Designing an antibody against a bacterial HEPN domain

Burying a nonpolar side chain is usually favorable, but burying a charge is costly unless it finds a partner. The site considered here, on a HEPN domain-containing protein from Bacteroidota, posed both problems at once: its helices and an adjoining loop placed hydrophobic residues among lysines and carboxylates. The binder was an antibody Fv, made of a VH and a VL chain. All structures and binding effects were computed rather than measured, and could be mistaken.

Target sequence: MERTKADYIEYRIGRSEEAFRDAKLLAGNGSWNSCVNRLYYACFYVVSGLLLDIDIQPKTHKGIKINFLMHFVKTEKIDKSLGKFYTNLHDWRGEGDYADYVDFNKTMVFPLIAETEIFINTIKNLISEK

Starting binder: VH: QVQLVESGGGVVQPGRSLRLSCAASGFTFSSYYMHWVRQAPGKGLEWVALILIDPDLKYYADSVKGRFTISRDNSKNTVYLQVNTLRAEDTALYYCARLPYYYNGRRVNHADYWGQGTLVTVSS VL: QSVLTQPPSVSAAPGQMVTISCSGSSSNFGENVFSWYQHLPGTAPKLLIYDNNKRPSGIPDRFSGSKSGTSVTLGITGLQTGDEADYYCGTVPEGSVSVVFGGGTKLTVL

The predicted pose of the binder on its target:
């Protein structure tokens, strides 16, 4: 079976939707830190699809962030607030390995879930507009 | 033509409940966030509740948390507000409004179309 | 707890201009964009301005918006008696999902 670039992009969108669904289940169980981790990956996968759409496949989480900000946020194709949101999620994932007493709670996480839905749908619309 | 038509308001006693409905037409309902905004007599606009594209993602003003429930039925193009344990301060004209989740790569933070409102009067 | 402050009323004669201010009490409005709504009593509220200074289709160019820091201004030129209404600014504060409205400004056209 031959796979196209479009098939790989569809796969990454699917992984994003799965991660977002998992995030919502974790929030329903009060697993707030794990929810935020899944919110990051929901955004990460759809951004990796967006970058693949323009033939960019960074090997690292930092590489994906840098290319997303450079090609879509700095160029104003995506609003600065969504760029800031992605950066915050990215940094919170990295700080989880070395963070001092950062615990998420419902009040912090509920707005992040809403913003993640907005983010995913914004990126999906950019992919489909071509 | 985008239309939003609220219904289900009325005169009720404190502690009672109502179910407000907002029927939508003229757009792809399932692709829009929906919210309720109310205006008490002689007061300004107050945001009440928001429901996202995922119907399980629901958000409320502190003044109504635990008493009001927003829901949507995408097959009927309708958003609902269940208003329970009504108090005198809940007396208001209740509007539904739509909020696009996306506009030209930008996060949208405004309501572009509103209904005419349905009046809830809580009196003893 | 974000608060948007508007003057309670403004007035001017037909043909003149007015401005209506809206200012935030919190620094969390710094990256926000603001909207303006016209509310004629007994009718649906209507979006006049979005993204600080943009007009939806059908809104005449005598309505304008601007932002400086945490303060936004609605300008109305060539006032008409039909402009007599309540005007609200609104935004979604950073880190929030809820819309915050200003207290409203009653415009009287004398």
């Amino acid at each position: 079976m031959e796979r196209t670039k479009a098939d790989y992009i569809e796969y990454r969108i699917g992984r994003s939707e799965e991660a977002f669904r998992d995030a919502k289940l974790l929030a329903g169980n009060g697993s707030w830190n794990s929810c935020v981790n899944r919110l990051y990956y929901a955004c990460f996968y759809v951004v990796s699809g967006l970058l693949l759409d323009i033939d960019i496949q960074p090997k690292t989480h930092k590489g994906i962030k840098i290319n997303f900000l450079m090609h879509f946020v700095k160029t104003e194709k995506i609003d600065k607030s969504l760029g800031k949101f992605y950066t915050n999620l990215h940094d919170w994932r990295g700080e989880g390995d070395y963070a001092d007493y950062v615990d998420f709670n419902k009040t912090m996480v509920f707005p992040l879930i809403a913003e993640t839905e907005i983010f995913i749908n914004t990126i999906k619309n950019l992919i489909s507009e071509k | 033509q985008v239309q939003l038509v609220e219904s289900g308001g009325g005169v009720v006693q404190p502690g009672r409940s109502l179910r407000l409905s907002c029927a939508a037409s003229g757009f792809t309902f399932s692709s829009y966030y929906m919210h309720w905004v109310r205006q008490a007599p002689g007061k300004g606009l107050e945001w009440v509740a928001l429901i996202l594209i995922d119907p399980d993602l629901k958000y409320y003003a502190d003044s109504v948390k635990g008493r009001f429930t927003i829901s949507r039925d995408n097959s009927k193009n309708t958003v609902y507000l269940q208003v329970n344990t009504l108090r005198a301060e809940d007396t208001a004209l209740y509007y539904c409004a739509r909020l696009p989740y996306y506009y030209n790569g930008r996060r949208v933070n405004h309501a572009d179309y509103w209904g005419q409102g349905t009046l809830v009067t809580v009196s003893s | 707890q974000s608060v948007l402050t508007q003057p309670p009323s403004v007035s001017a004669a037909p043909g003149q201009m007015v401005t209506i201010s809206c200012s935030g009490s919190s620094s969390n409005f710094g990256e926000n964009v603001f909207s303006w709504y016209q509310h004629l009593p007994g009718t649906a509220p209507k979006l006049l301005i979005y993204d600080n200074n943009k007009r939806p289709s059908g809104i005449p160019d005598r309505f304008s918006g601007s932002k400086s820091g945490t303060s936004v201004t609605l300008g109305i030129t060539g006032l008409q008696t039909g402009d007599e209404a309540d005007y609200y600014c609104g935004t979604v504060p950073e880190g929030s999902v809820s819309v915050v409205f200003g207290g409203g400004t009653k415009l009287t056209v004398l």

Numbering runs sequentially along each chain rather than following an antibody scheme. Binder residues carry VH or VL, and residues without a prefix belong to the target.

In the starting model, CDR-H2 lay against the helix bearing A114 and E117, while CDR-H3 reached from I118 to E129 and across to the loop residue D79. CDR-L3 contributed packing on P111 and a salt bridge to K84. Each variant was built on the best design so far, the incumbent, and compared with it.

Engineered into the starting design, VL S98→G was predicted to tighten binding. This CDR-L3 position made no steady contact with the target as either serine or glycine, although VH R106 gained packing on D79 elsewhere. Glycine permits backbone angles that other residues disfavor, so the loop may have settled more comfortably, but the local contacts did not explain the gain. The variant became the incumbent.

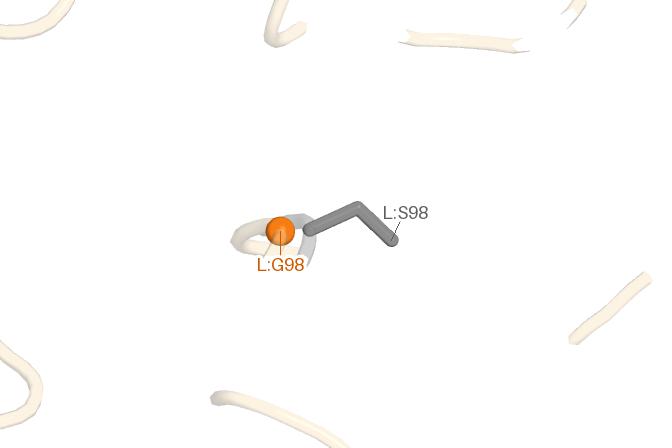
VL S98→G, with no target residue near enough to draw; close-ups show the old side chain in gray, the new one in orange and target residues in blue. Dashes in these pictures mark polar contacts in a single prediction; the description keeps to bonds found in a majority of the models.

The affinity of the VH L52→F variant was estimated to be far lower than the incumbent's. The leucine, in CDR-H2, had packed against A114 and E117, whereas the phenylalanine variant could not be placed on the target with confidence. Both side chains are hydrophobic, so shape was the likelier cause: a broad, rigid ring may not have fitted where leucine met the helix. The leucine stayed.

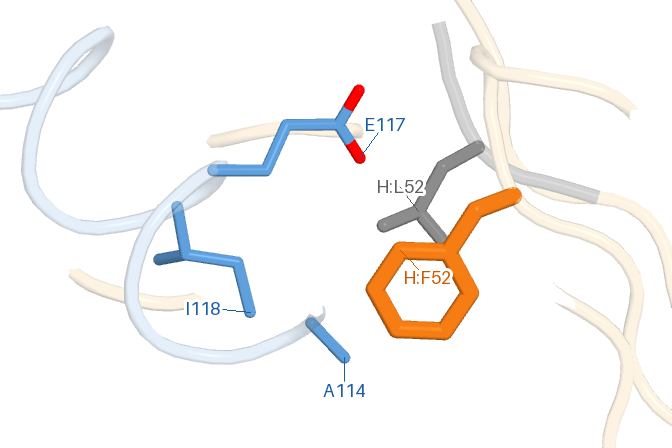
VH L52→F with target residues A114, E117 and I118.

With VH D54→K installed, the Fv was expected to be a much poorer binder. This CDR-H2 aspartate had formed a salt bridge with K24 and a backbone hydrogen bond to E117, at the price of lying near the like charge of E117. Lysine could in principle have relieved that repulsion, but no reliable complex emerged. Presumably it mattered more that attraction to K24 had become repulsion. The substitution was dropped.

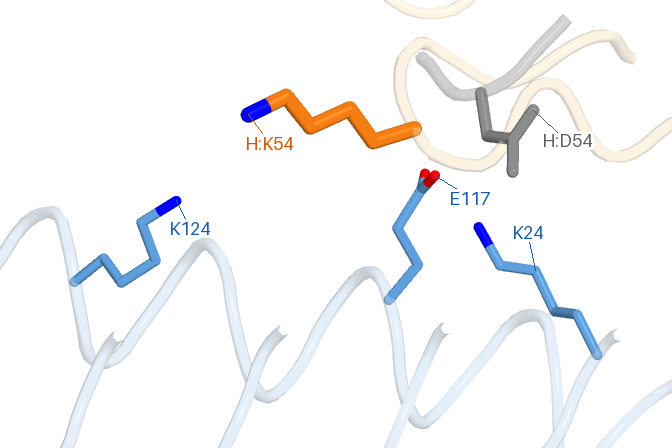
VH D54→K, laid onto the earlier design's pose, with target residues K24, E117 and K124.

For VH G105→P, the affinity prediction was a steep decline from the incumbent. The glycine, in CDR-H3, had only grazed K77, I78, D79 and T122, and with proline the binding arrangement became uncertain. Proline restricts the backbone and lacks an amide hydrogen, either of which could have disturbed a close approach to the target's loop. Glycine was retained.

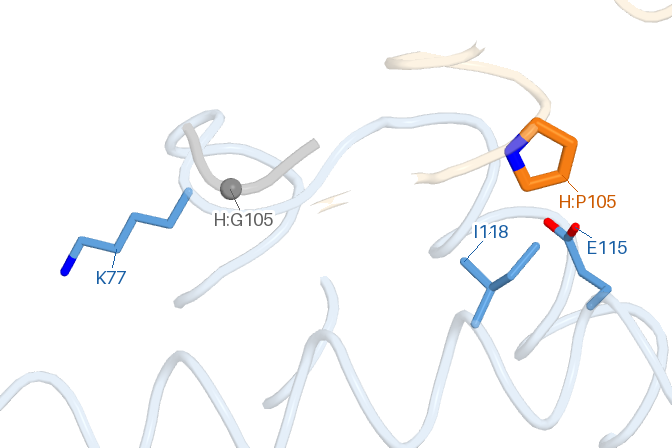
VH G105→P, laid onto the earlier design's pose, with target residues K77, E115 and I118.

For the VH D54→R variant, binding was expected to be much weaker than the incumbent's. Arginine removed the carboxylate that had paired with K24, and the model offered no dependable position for the binder. Lysine and arginine had thus fared alike, suggesting that a long, positive side chain was unsuitable here despite the nearby E117. Charge and length had changed together, so their effects could not be separated. The aspartate remained.

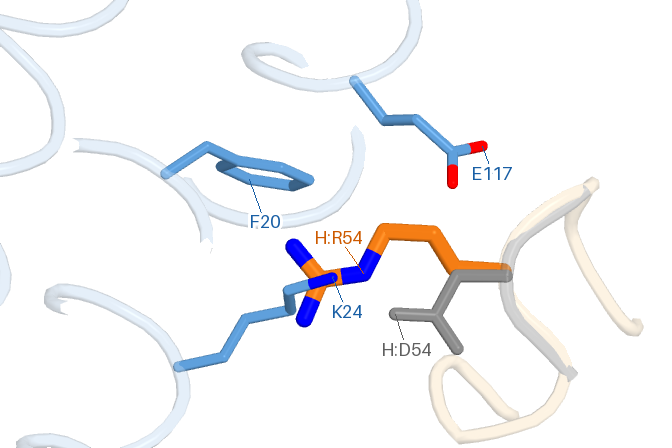
VH D54→R, laid onto the earlier design's pose, with target residues F20, K24 and E117.

The substitution VL V97→T was made in CDR-L3, and the computed outcome was a large loss of binding. Valine had packed on P111, while the threonine variant had no well-defined bound structure. Threonine has nearly the shape of valine but carries a hydroxyl in place of a methyl. A proline ring offers that hydroxyl no partner, so polarity was a more plausible explanation than size. Valine was kept.

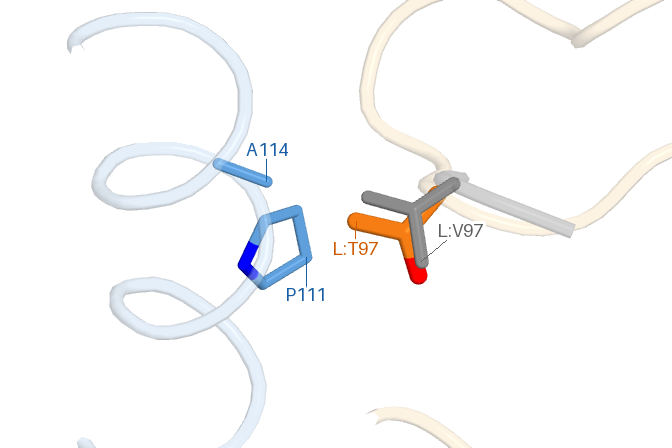
VL V97→T with target residues P111 and A114.

Introduced into the incumbent, VH L57→F was predicted to loosen binding greatly. This CDR-H2 leucine had nestled against F20, K24, I113 and E117, a patch of nonpolar groups flanked by long charged side chains. An aromatic ring might have stacked on F20, yet the variant could not be docked convincingly. The ring may have been too large or too flat for the space, and it was not adopted.

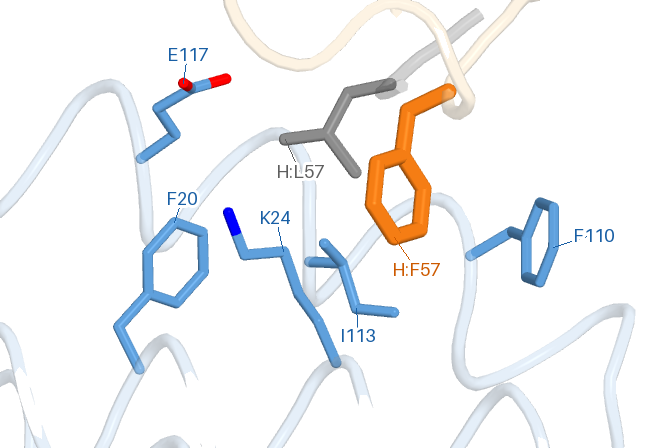
VH L57→F with target residues F20, K24, F110, I113 and E117.

The affinity of the VH L57→G variant was estimated to lie far below the incumbent's. Glycine removed the side chain that had covered F20 and I113, and the placement of the binder was again doubtful. The likely costs were lost hydrophobic packing and a floppier loop. The incumbent was unchanged.

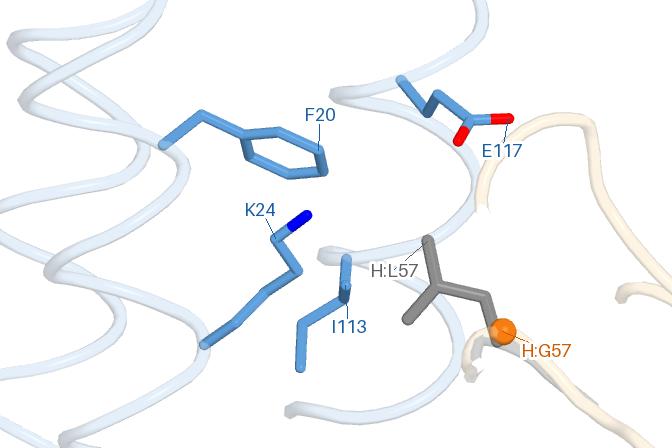
VH L57→G, laid onto the earlier design's pose, with target residues F20, K24, I113 and E117.

With VH L57→N installed, the Fv was modelled as a greatly inferior binder. Asparagine is close to leucine in size and branching, but it offered a polar amide to the same patch and yielded no trustworthy complex. Taken together, the larger, smaller and polar replacements implied that this position needed both the size and the nonpolar character of leucine, which was retained.

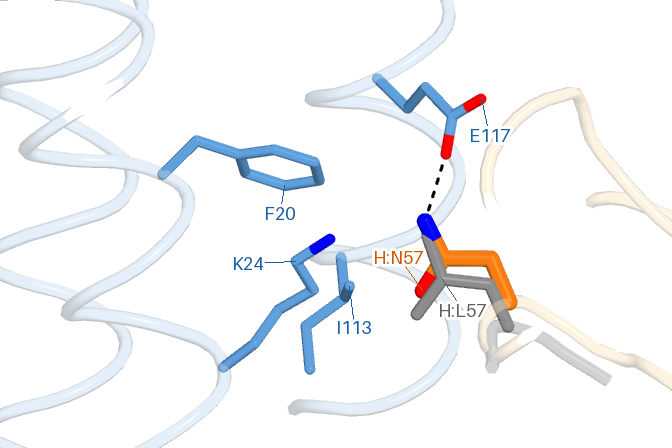
VH L57→N with target residues F20, K24, I113 and E117.

For VH Y59→F, the predicted affinity fell sharply from the incumbent's. The tyrosine, in CDR-H2, had packed on F110 and A114 and hydrogen-bonded to their backbone. Phenylalanine preserved the ring and removed only the hydroxyl, yet the model lost confidence in the complex. The hydroxyl therefore appeared to be an important anchor, and the tyrosine stayed.

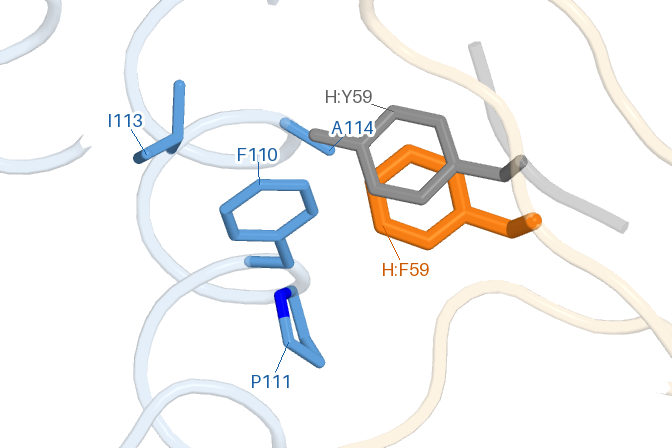
VH Y59→F with target residues F110, P111, I113 and A114.

For the VH P100→N variant, binding was expected to be much stronger than the incumbent's. Neither residue touched the target steadily from this CDR-H3 position, but the surrounding contacts shifted. VH Y101 exchanged packing on N121 for packing on I118, and VH Y33 gained a hydrogen bond to N121. VH Y102 gave up packing on N125 and a hydrogen bond to E129, and came to rest on D79. Removing the proline's constraint plausibly let the loop seat its tyrosines better. This variant became the incumbent, with VL S98→G carried along.

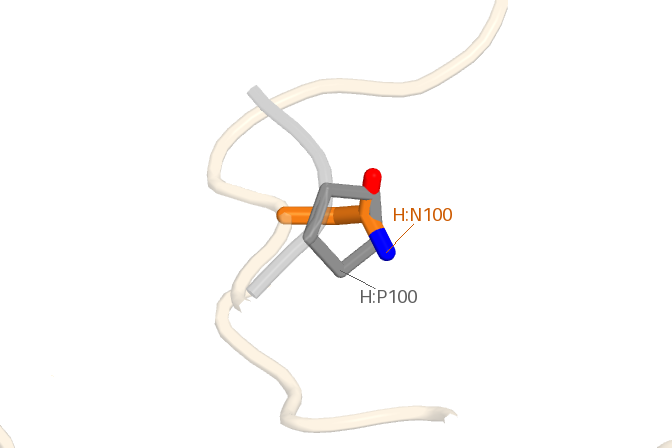
VH P100→N, with no target residue close enough to be drawn.

The substitution VH G105→T was made, and the computed outcome was a severe decline in binding. In this incumbent the glycine formed a backbone-to-backbone hydrogen bond with D79, whereas the threonine variant had no credible bound arrangement. Threonine keeps the amide hydrogen that proline lacks, so that group alone could not account for both results. More likely, the position required glycine's small size or backbone freedom. Glycine again stayed.

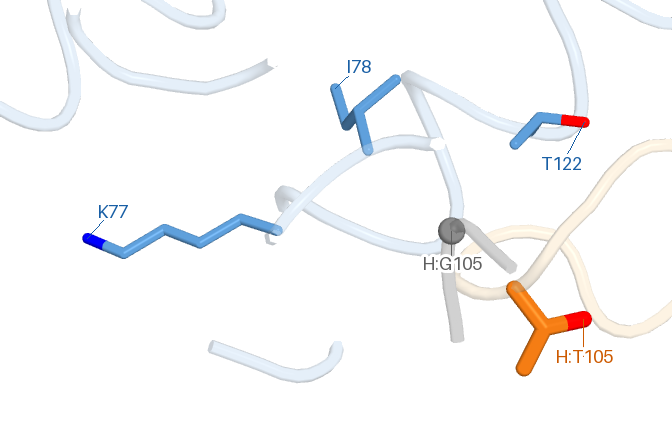
VH G105→T, laid onto the earlier design's pose, with target residues K77, I78 and T122.

Engineered into the incumbent, VH Y33→V was predicted to weaken binding. The CDR-H1 tyrosine had packed on I118 and hydrogen-bonded to N121, while valine, probably too short to reach, made no lasting contact. VH Y102 also lost its packing on T122, and VH R107 left D79 and formed a salt bridge with E115. That new ion pair evidently did not repay the losses, and the tyrosine was kept.

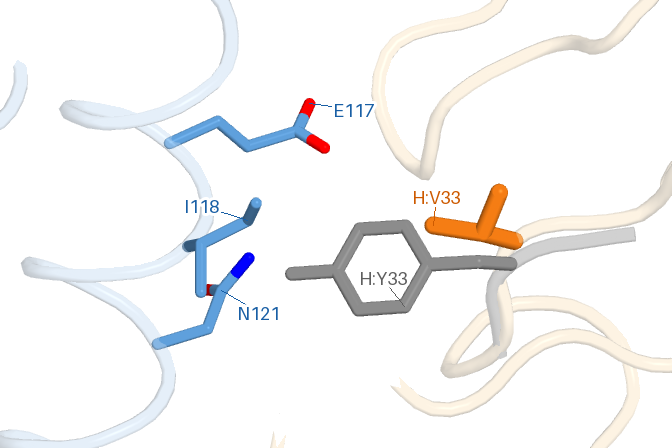
VH Y33→V with target residues E117, I118 and N121.

The affinity of the VH R107→K variant was estimated to be higher than the incumbent's. The arginine, in CDR-H3, had packed on D79 and S81 and made a backbone hydrogen bond to D79. Lysine kept only the packing on D79, so the contacts did not explain the improvement. Its slimmer tip may have been easier to accommodate while preserving a positive charge near the aspartate. The variant became the incumbent.

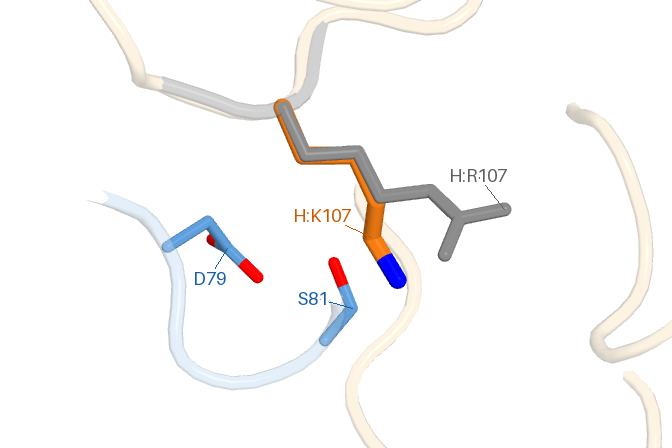
VH R107→K with target residues D79 and S81.

The best design overall combined VL S98→G + VH P100→N + VH R107→K. It was predicted to bind far better than the starting design, with a confidently modelled interface.

Final binder: VH: QVQLVESGGGVVQPGRSLRLSCAASGFTFSSYYMHWVRQAPGKGLEWVALILIDPDLKYYADSVKGRFTISRDNSKNTVYLQVNTLRAEDTALYYCARLNYYYNGRKVNHADYWGQGTLVTVSS VL: QSVLTQPPSVSAAPGQMVTISCSGSSSNFGENVFSWYQHLPGTAPKLLIYDNNKRPSGIPDRFSGSKSGTSVTLGITGLQTGDEADYYCGTVPEGSVGVVFGGGTKLTVL

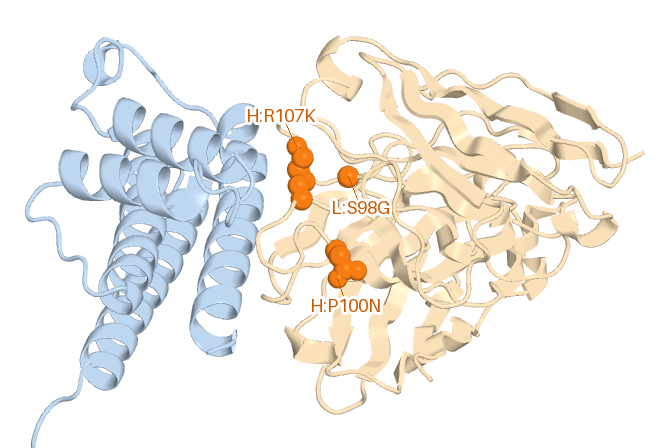
The whole final complex, with the target in pale blue, the binder in pale orange and the side chains that differ from the start as orange spheres.

For this target, the predictions favored closely fitted aliphatic side chains: VH L52 on A114 and E117, VH L57 on F20, K24 and I113, and VL V97, which finally rested on A114. They favored an aspartate at VH 54 facing K24, and tyrosines at VH 59 and VH 33 to combine packing with hydrogen bonds to the helix backbone and N121, respectively. In CDR-H3 they preferred asparagine to proline at VH 100, glycine at VH 105 against the D79 backbone, and lysine at VH 107, with glycine also preferred at VL 98. The final model further drew on VH Y101 and VH Y102 around I118 and on salt bridges from VL E31 to K80 and VL E94 to K84, although these positions were never varied. The changes to avoid, by these predictions, were aromatic bulk in place of the leucines, polar groups or lost side chains at the nonpolar contacts, a long positive side chain facing K24, removal of the VH Y59 hydroxyl, shortening of VH Y33, and proline or threonine at VH 105.